Mutations in an antibody Fv against an LpdD-like chaperone-like domain-containing protein from Gorillibacterium

Target sequence: MSQTEKSPFNIEIRLERMGKDYLFLVSGGEAHIGATATAYSVEGKVHTELAVVPGHREDRLALEFAGLACSRLNTTVTVVMGIHLDKASRSDIDLAVQTVREEMDKLLDRLHQSDLSE

Starting Fv: VH: QVQLVQSGGEVKKPGASVKVSCKASGYTYNFFVISWVRQAPGQGLEWMGWILDELNMKNYEQKFQGRVTMTTDTSTGTAYMELRSLTSDDTAVYYCARRDLLFYPPYGDDDMEVWGQGTTVTVSS VL: DIQLTQSPDSLAVSLGERATINCKSSQSFDENEIVPIDLAWYQQKPGQPPKLLIYWADRKASGVPDRFSGSGSGTDFTLTISSLQAEDVAVYYCQQSDLRTTTFGGGTKVDIK

Modelled complex:
Amino acid sequence: MSQTEKSPFNIEIRLERMGKDYLFLVSGGEAHIGATATAYSVEGKVHTELAVVPGHREDRLALEFAGLACSRLNTTVTVVMGIHLDKASRSDIDLAVQTVREEMDKLLDRLHQSDLSE
Amino acid sequence: QVQLVQSGGEVKKPGASVKVSCKASGYTYNFFVISWVRQAPGQGLEWMGWILDELNMKNYEQKFQGRVTMTTDTSTGTAYMELRSLTSDDTAVYYCARRDLLFYPPYGDDDMEVWGQGTTVTVSS
Amino acid sequence: DIQLTQSPDSLAVSLGERATINCKSSQSFDENEIVPIDLAWYQQKPGQPPKLLIYWADRKASGVPDRFSGSGSGTDFTLTISSLQAEDVAVYYCQQSDLRTTTFGGGTKVDIK
């Protein structure tokens, strides 16, 4: 996938590194921060910490992505989620959720392969 | 396709503890929440708490904080709810329910939420 | 914490007529969020566990008859049974969840007039 390719609703995942750890900035639509989730492993078990801005509902997606990334990459990750879709229809929401999940999965696959080669 | 089967009814004395089991059969998704809900005779539904063991998260309703413990045994697919220091006010049917964390997008015919059959706990002095 | 106020407490409706149940939430959500408000409606018959009818305010669960619909936004939500059938005699509960808590409404008993 191209770094410059635009997705539906301007959905974008920016990746930053802190040593071996990752930060994922997940944005879309009229983006602003709704939730953050940090996941880390202790003795093979994933632990999570979540913060949510009152009234926002990105927390479940943030938690899902942080848990998935931590498990797949076996490192500490933080996900910052901010997707806000003005006047979205039911089908718009379905497409947006599908899109962001697909983009995250593709990104995690690429990172996992890169880590294995190192 | 997923079914939740709960342990049988129990009669307890005040001050005792009860531990209700909830066993899942069938395959499930990676992240799901197990909730515990009770219903006193003739009363409405009362949420007690939830556990998401895969991410080491749980939360208890304030009135049960300190006397409830929710756990899972992933090797058997069994969730447990233990309620301590029982009183007659704890006489109720106790349900477990399982729901996908996000439930988005829904997978075809898969049930998003599954309930156990209920476990009657009677606390009598 | 979320508070849910259900009205009426009981409702008697003639067969084939419309039944309307209201649920008011103490929490108002931004309606432009990617994940819809997790407001659900349940049906419960004596001796049975609750059965999910509606999730995310207006989406019907699998196998739920078309006569059931949910609507609402902000703080005000409604369950509608467009043409009441004998089998719809039950207690109905609204429920709202977030990752901190889950709250049930007090219930609405629906009977045939």
């Amino acid at each position: 996938m191209s770094q410059t390719e635009k997705s539906p609703f301007n959905i974008e995942i920016r990746l930053e590194r802190m040593g071996k750890d990752y930060l994922f900035l997940v944005s879309g639509g009229e983006a602003h921060i709704g939730a953050t989730a940090t996941a880390y492993s202790v003795e093979g078990k994933v632990h999570t910490e979540l913060a949510v801005v009152p009234g926002h509902r990105e927390d479940r997606l943030a938690l899902e992505f942080a848990g998935l990334a931590c498990s797949r990459l076996n490192t500490t990750v933080t996900v910052v989620m901010g997707i806000h879709l003005d006047k979205a229809s039911r089908s718009d929401i379905d497409l947006a959720v599908q899109t962001v999940r697909e983009e995250m999965d593709k990104l995690l696959d690429r990172l996992h392969q890169s880590d294995l080669s190192e | 396709q997923v079914q939740l089967v709960q342990s049988g009814g129990e009669v307890k004395k005040p001050g005792a503890s009860v531990k209700v089991s909830c066993k899942a059969s069938g395959y499930t998704y990676n992240f799901f929440v197990i909730s515990w809900v009770r219903q006193a005779p003739g009363q409405g539904l009362e949420w007690m708490g939830w556990i998401l063991d895969e991410l080491n998260m749980k939360n208890y309703e304030q009135k049960f904080q300190g006397r409830v413990t929710m756990t899972t045994d992933t090797s058997t697919g069994t969730a447990y709810m233990e309620l301590r220091s029982l009183t007659s006010d704890d006489t109720a049917v106790y349900y477990c329910a399982r729901r996908d964390l996000l439930f988005y997008p829904p997978y075809g015919d898969d049930d998003m939420e599954v309930w156990g059959q209920g476990t009657t706990v009677t606390v009598s002095s | 914490d979320i508070q849910l106020t259900q009205s009426p407490d009981s409702l008697a409706v003639s067969l084939g007529e419309r039944a309307t149940i209201n649920c008011k939430s103490s929490q108002s959500f931004d309606e432009n969020e990617i994940v819809p408000i997790d407001l659900a409606w349940y049906q419960q018959k004596p001796g049975q566990p609750p059965k999910l009818l509606i999730y995310w305010a207006d989406r019907k669960a699998s196998g739920v008859p078309d006569r059931f619909s949910g609507s609402g936004s902000g703080t005000d939500f409604t369950l509608t049974i467009s043409s009441l059938q004998a089998e719809d005699v039950a207690v109905y509960y609204c429920q709202q969840s977030d990752l901190r808590t889950t709250t049930f409404g007090g219930g609405t008993k629906v009977d045939i007039k």

The site spanned the target's strand at Val46 to Thr48, the loop and helix from Gly55 to Leu68, and the stretch from Ile83 to Arg101. The heavy chain (HC) covered the strand and parts of both helices, while CDR-L1 of the light chain (LC) lay between target Arg57 and Ile83. Numbering is sequential along each chain. All structures and binding changes came from computational prediction, and none was measured in the lab.

The first step combined LC V35I, R59E and L99E. LC Val35 had touched target Arg57 and Leu61, LC Arg59 had paired with target Asp94, and LC Leu99 had rested on target Asp59, Arg60 and Leu63. The predicted effect was strongly negative, and no reliable pose emerged. Placing acids near both target aspartates may have been costly, but the mutations could not be judged separately.

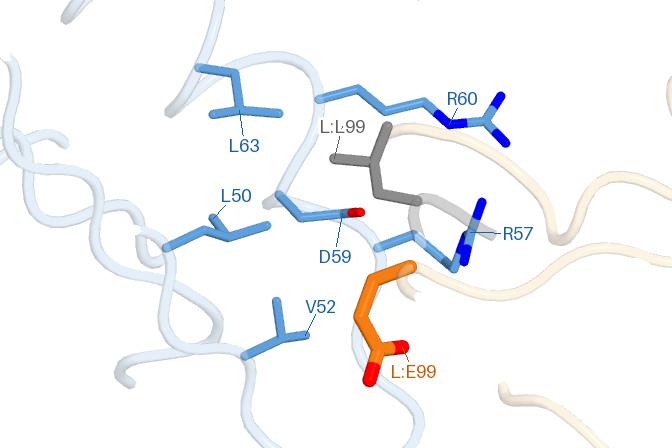
LC L99E is shown by target Asp59, Arg60 and Leu63, with the old side chain gray, the new one orange and the target blue. Each close-up shows one of several predicted models, with close polar atoms joined by dashes; the text goes by what most predictions agree on, which may be fewer bonds.

HC L55S replaced a leucine that lay against target Val46, Thr48 and Leu63. This variant was predicted to bind worse. Serine hydrogen-bonded to the Thr48 backbone but gave up the packing, suggesting that this patch needed nonpolar bulk.

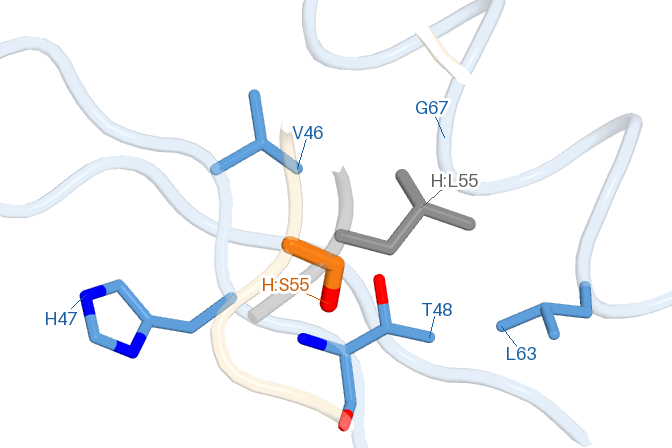
HC L55S is shown with target Val46, Thr48 and Leu63.

The next step joined HC L102D and Y104G with LC I37V. HC Leu102 had contacted target Arg60, Leu61 and Arg101, HC Tyr104 had met target Asp94 and Val97, and LC Ile37 had grazed target Arg57. The result was expected to be a much weaker binder. HC Asp102 formed a salt bridge with Arg101 but sat near target Glu64, and glycine lost the tyrosine's contacts. Repulsion and lost packing probably outweighed the new ion pair.

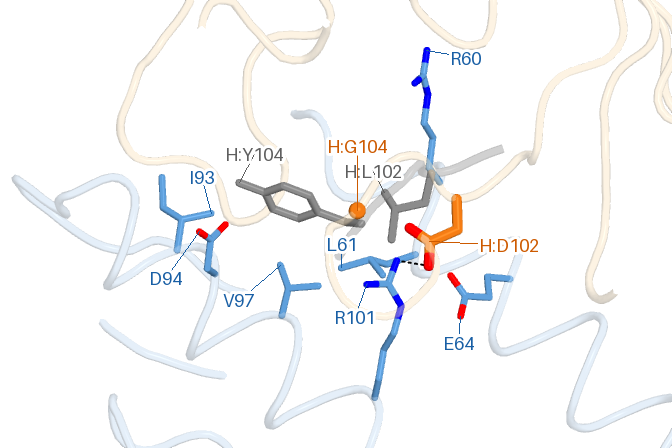
HC L102D and Y104G are shown with target Glu64, Asp94, Val97 and Arg101.

LC E33S changed a glutamate that hydrogen-bonded to target His84 and the Arg57 backbone, close to target Glu58. It was predicted to boost binding and entered the parent sequence, the best design so far. Serine kept only its packing on Arg57, so relief from charge repulsion or crowding likely mattered more than the lost hydrogen bonds.

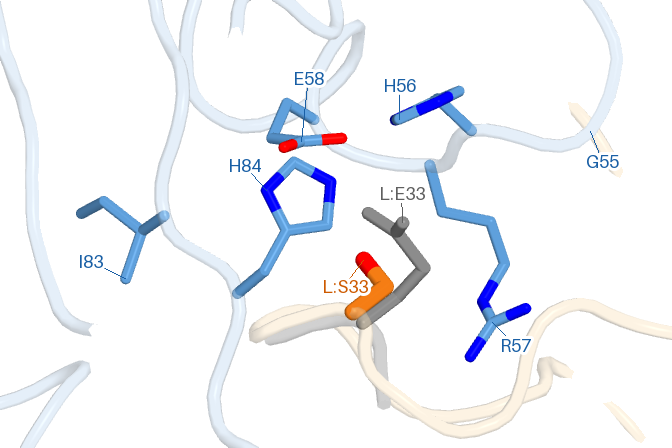
LC E33S is shown with target Arg57, Glu58 and His84.

HC L102R altered a leucine that now only brushed target Arg60, Leu61, Glu64, Val97 and Arg101. The predicted effect was negative. Arginine lay against Glu64 and made a backbone hydrogen bond with Arg101, while LC contacts with target Arg60 and Arg90 disappeared. A charge may have fitted poorly in this partly nonpolar groove.

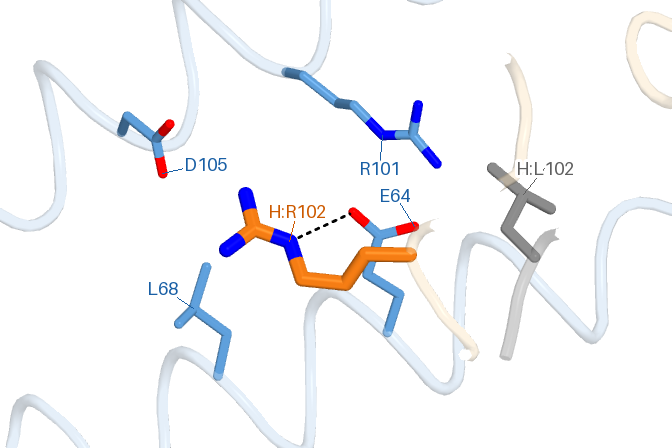
HC L102R is shown near target Glu64 and Arg101, with the old binder laid onto the new pose.

LC S33I replaced the serine resting on target Arg57 and was predicted to diminish binding. Isoleucine touched target Leu85 instead, perhaps because a branched side chain could not fit where serine had.

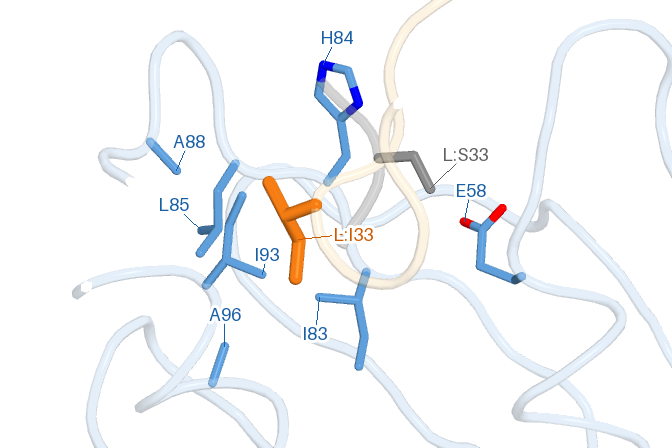
LC S33I is shown with target Glu58, His84 and Leu85.

Another step brought together HC L102D, LC D30E and LC L99Y. HC Leu102 had lightly touched both target helices, LC Asp30 had made a backbone hydrogen bond with target Arg57, and LC Leu99 had covered target Asp59, Arg60 and Leu63. The variant was predicted to bind far worse. Without a dependable pose, contacts could not explain why.

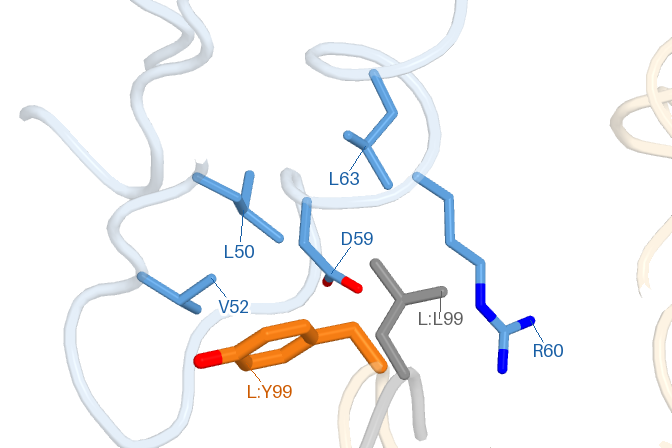
LC L99Y is shown with target Asp59, Arg60 and Leu63.

LC D38T exchanged an aspartate that formed a salt bridge with target Arg60. A weaker binder was expected. Threonine made no lasting contact, and new hydrogen bonds from LC Ser97 and Asp98 to Arg60 apparently could not replace the charge pair.

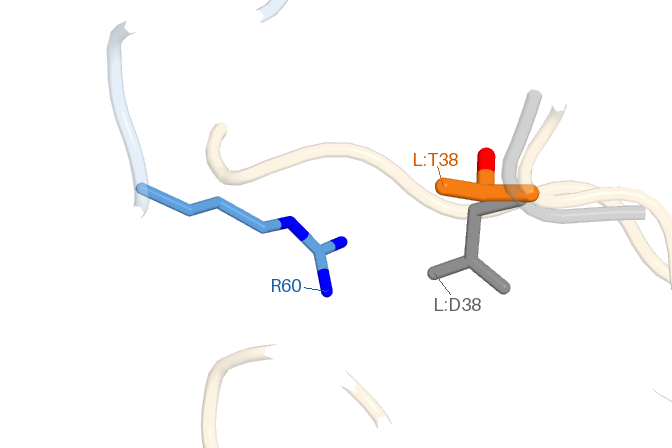
LC D38T is shown with target Arg60.

LC R59F changed the arginine that paired with target Asp94 and lay against the similarly charged target Arg90. The predicted effect was negative. Phenylalanine scarcely reached Arg90, and neighboring LC Asp58 also lost its packing there. The salt bridge seemed worth the nearby like charge.

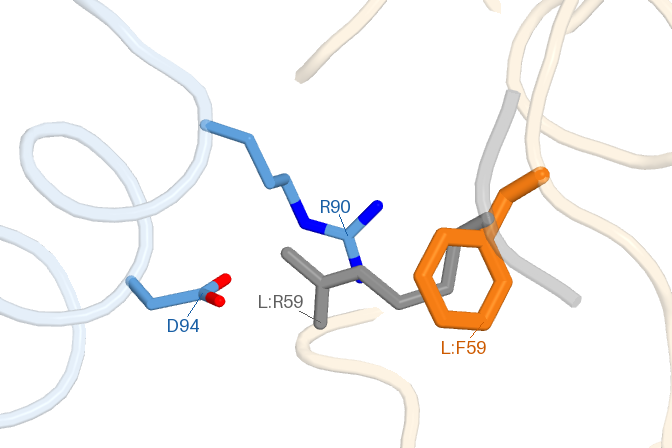
LC R59F is shown with target Arg90 and Asp94.

HC E54Q, HC L102F and LC V35E came in one step. HC Glu54 had grazed target Val46, HC Leu102 had sat loosely between the helices, and LC Val35 had packed and hydrogen-bonded against target Arg57. The combination was expected to be a stronger binder and became the parent sequence. HC Gln54 remained peripheral, while HC Phe102 settled on target Arg60, Leu61, Val97 and Arg101. LC Glu35 hydrogen-bonded to the backbone of target Asp59, Arg60 and Leu61, despite the charge on Asp59. These residues begin a helix, where free amide groups welcome a carboxylate. Both helix capping and a fuller groove plausibly helped, though neither was tested alone.

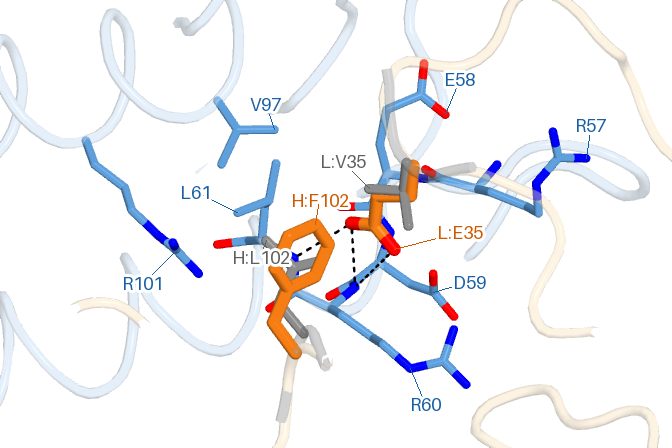
LC V35E and HC L102F are shown with target Arg57 to Leu61, Val97 and Arg101.

LC I34L altered an isoleucine nestled among target Leu61, Ile83, Ala96 and Val97, with its backbone bonded to that of Ile83. It was predicted to diminish binding sharply. Leucine gained target Leu85 but lost Ala96 and the backbone bond. The two side chains are isomers, so the pocket appeared sensitive to where the branch fell.

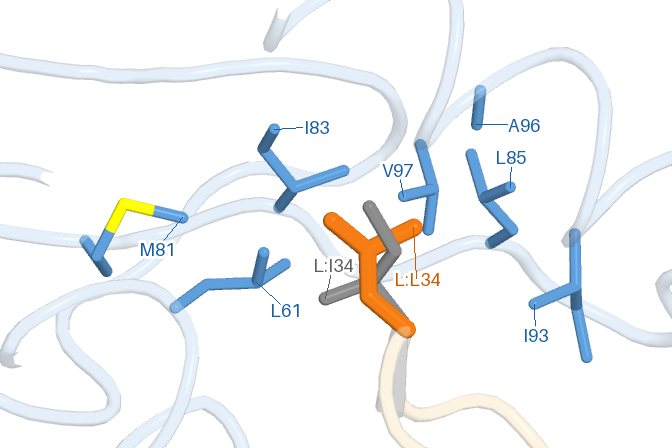
LC I34L is shown with target Leu61, Ile83, Leu85, Ala96 and Val97.

LC I34L was then combined with LC S97D and D98L, at two positions that had only skimmed target Arg60. The predicted effect was strongly negative. LC Asp97 formed a salt bridge with Arg60 and LC Leu98 touched target Arg57, but LC Asp30 and Glu35 each lost a backbone bond with Arg57. LC Leu34 sat as it had alone and could have accounted for the decline.

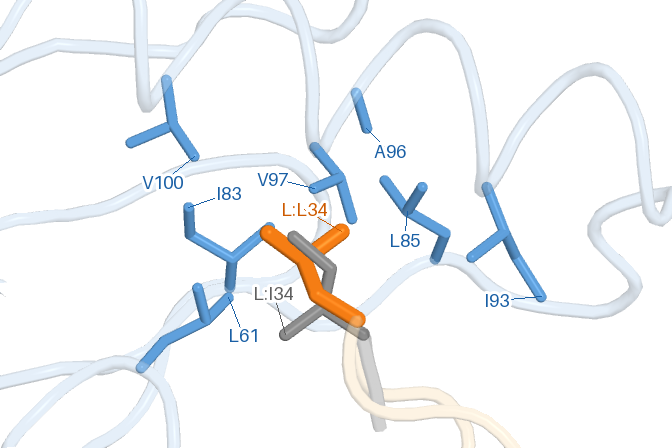
LC I34L is shown in this combination with target Leu61, Ile83, Leu85 and Val97.

LC S33K replaced a serine that by now also hydrogen-bonded to the target Arg57 backbone. The variant was predicted to bind worse. Lysine still touched Arg57 but lacked that bond, and LC Ile34 lost its backbone link to target Ile83. Like the glutamate and isoleucine results, this suggested a preference for a small residue.

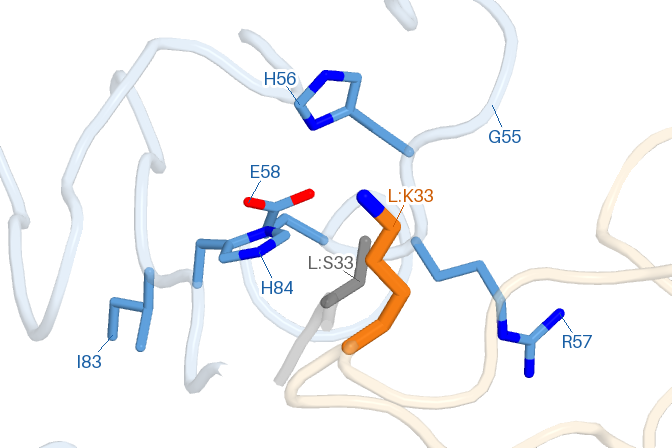
LC S33K is shown with target Arg57, Glu58 and His84.

LC E31Q neutralized a glutamate that hardly reached target Arg57. Predicted binding was essentially unchanged, and the mutation was not kept. Glutamine made no persistent contact, as would fit a position outside the core interface.

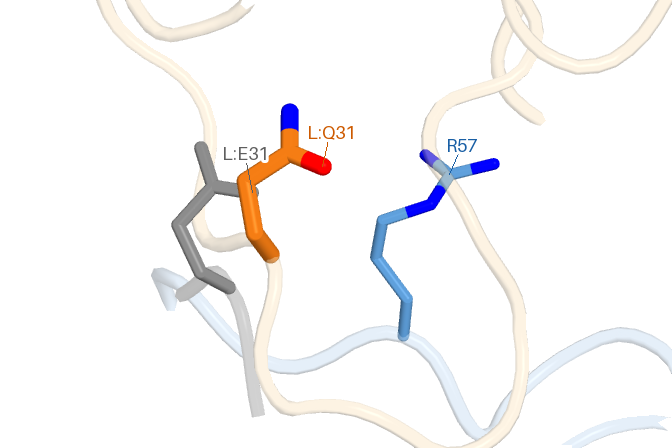
LC E31Q is shown with target Arg57.

The best design carried HC E54Q and L102F with LC E33S and V35E. It had a confidently modelled interface and was predicted to bind far better than the starting Fv.

Final Fv: VH: QVQLVQSGGEVKKPGASVKVSCKASGYTYNFFVISWVRQAPGQGLEWMGWILDQLNMKNYEQKFQGRVTMTTDTSTGTAYMELRSLTSDDTAVYYCARRDLFFYPPYGDDDMEVWGQGTTVTVSS VL: DIQLTQSPDSLAVSLGERATINCKSSQSFDENSIEPIDLAWYQQKPGQPPKLLIYWADRKASGVPDRFSGSGSGTDFTLTISSLQAEDVAVYYCQQSDLRTTTFGGGTKVDIK

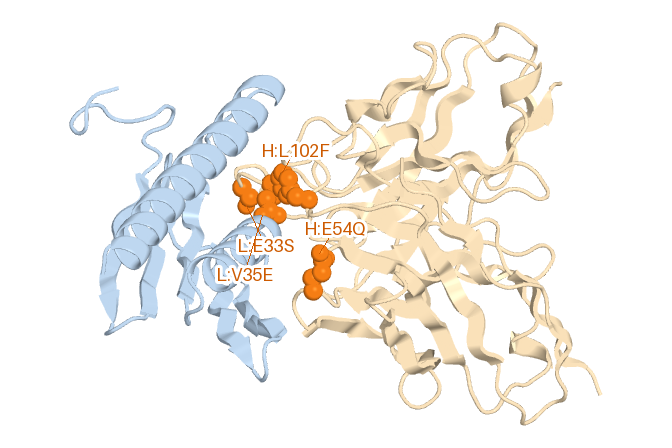
The final complex is shown with the target pale blue, the binder pale orange and the mutated side chains as orange spheres.

Overall, the predictions favored isoleucine at LC 34 in the target's Leu61, Ile83, Ala96 and Val97 pocket, leucine at HC 55 over target Val46, Thr48 and Leu63, and a small serine at LC 33. They also favored two salt bridges, LC Asp38 to target Arg60 and LC Arg59 to target Asp94. A helix-capping glutamate at LC 35 and phenylalanine at HC 102 were supported only jointly, along with HC Gln54, and the evidence for keeping HC Tyr104 and LC Leu99 was likewise indirect. The models argued against charge at HC 102, larger residues at LC 33, trimming HC Leu55, breaking either salt bridge, and even a conservative leucine swap at LC 34.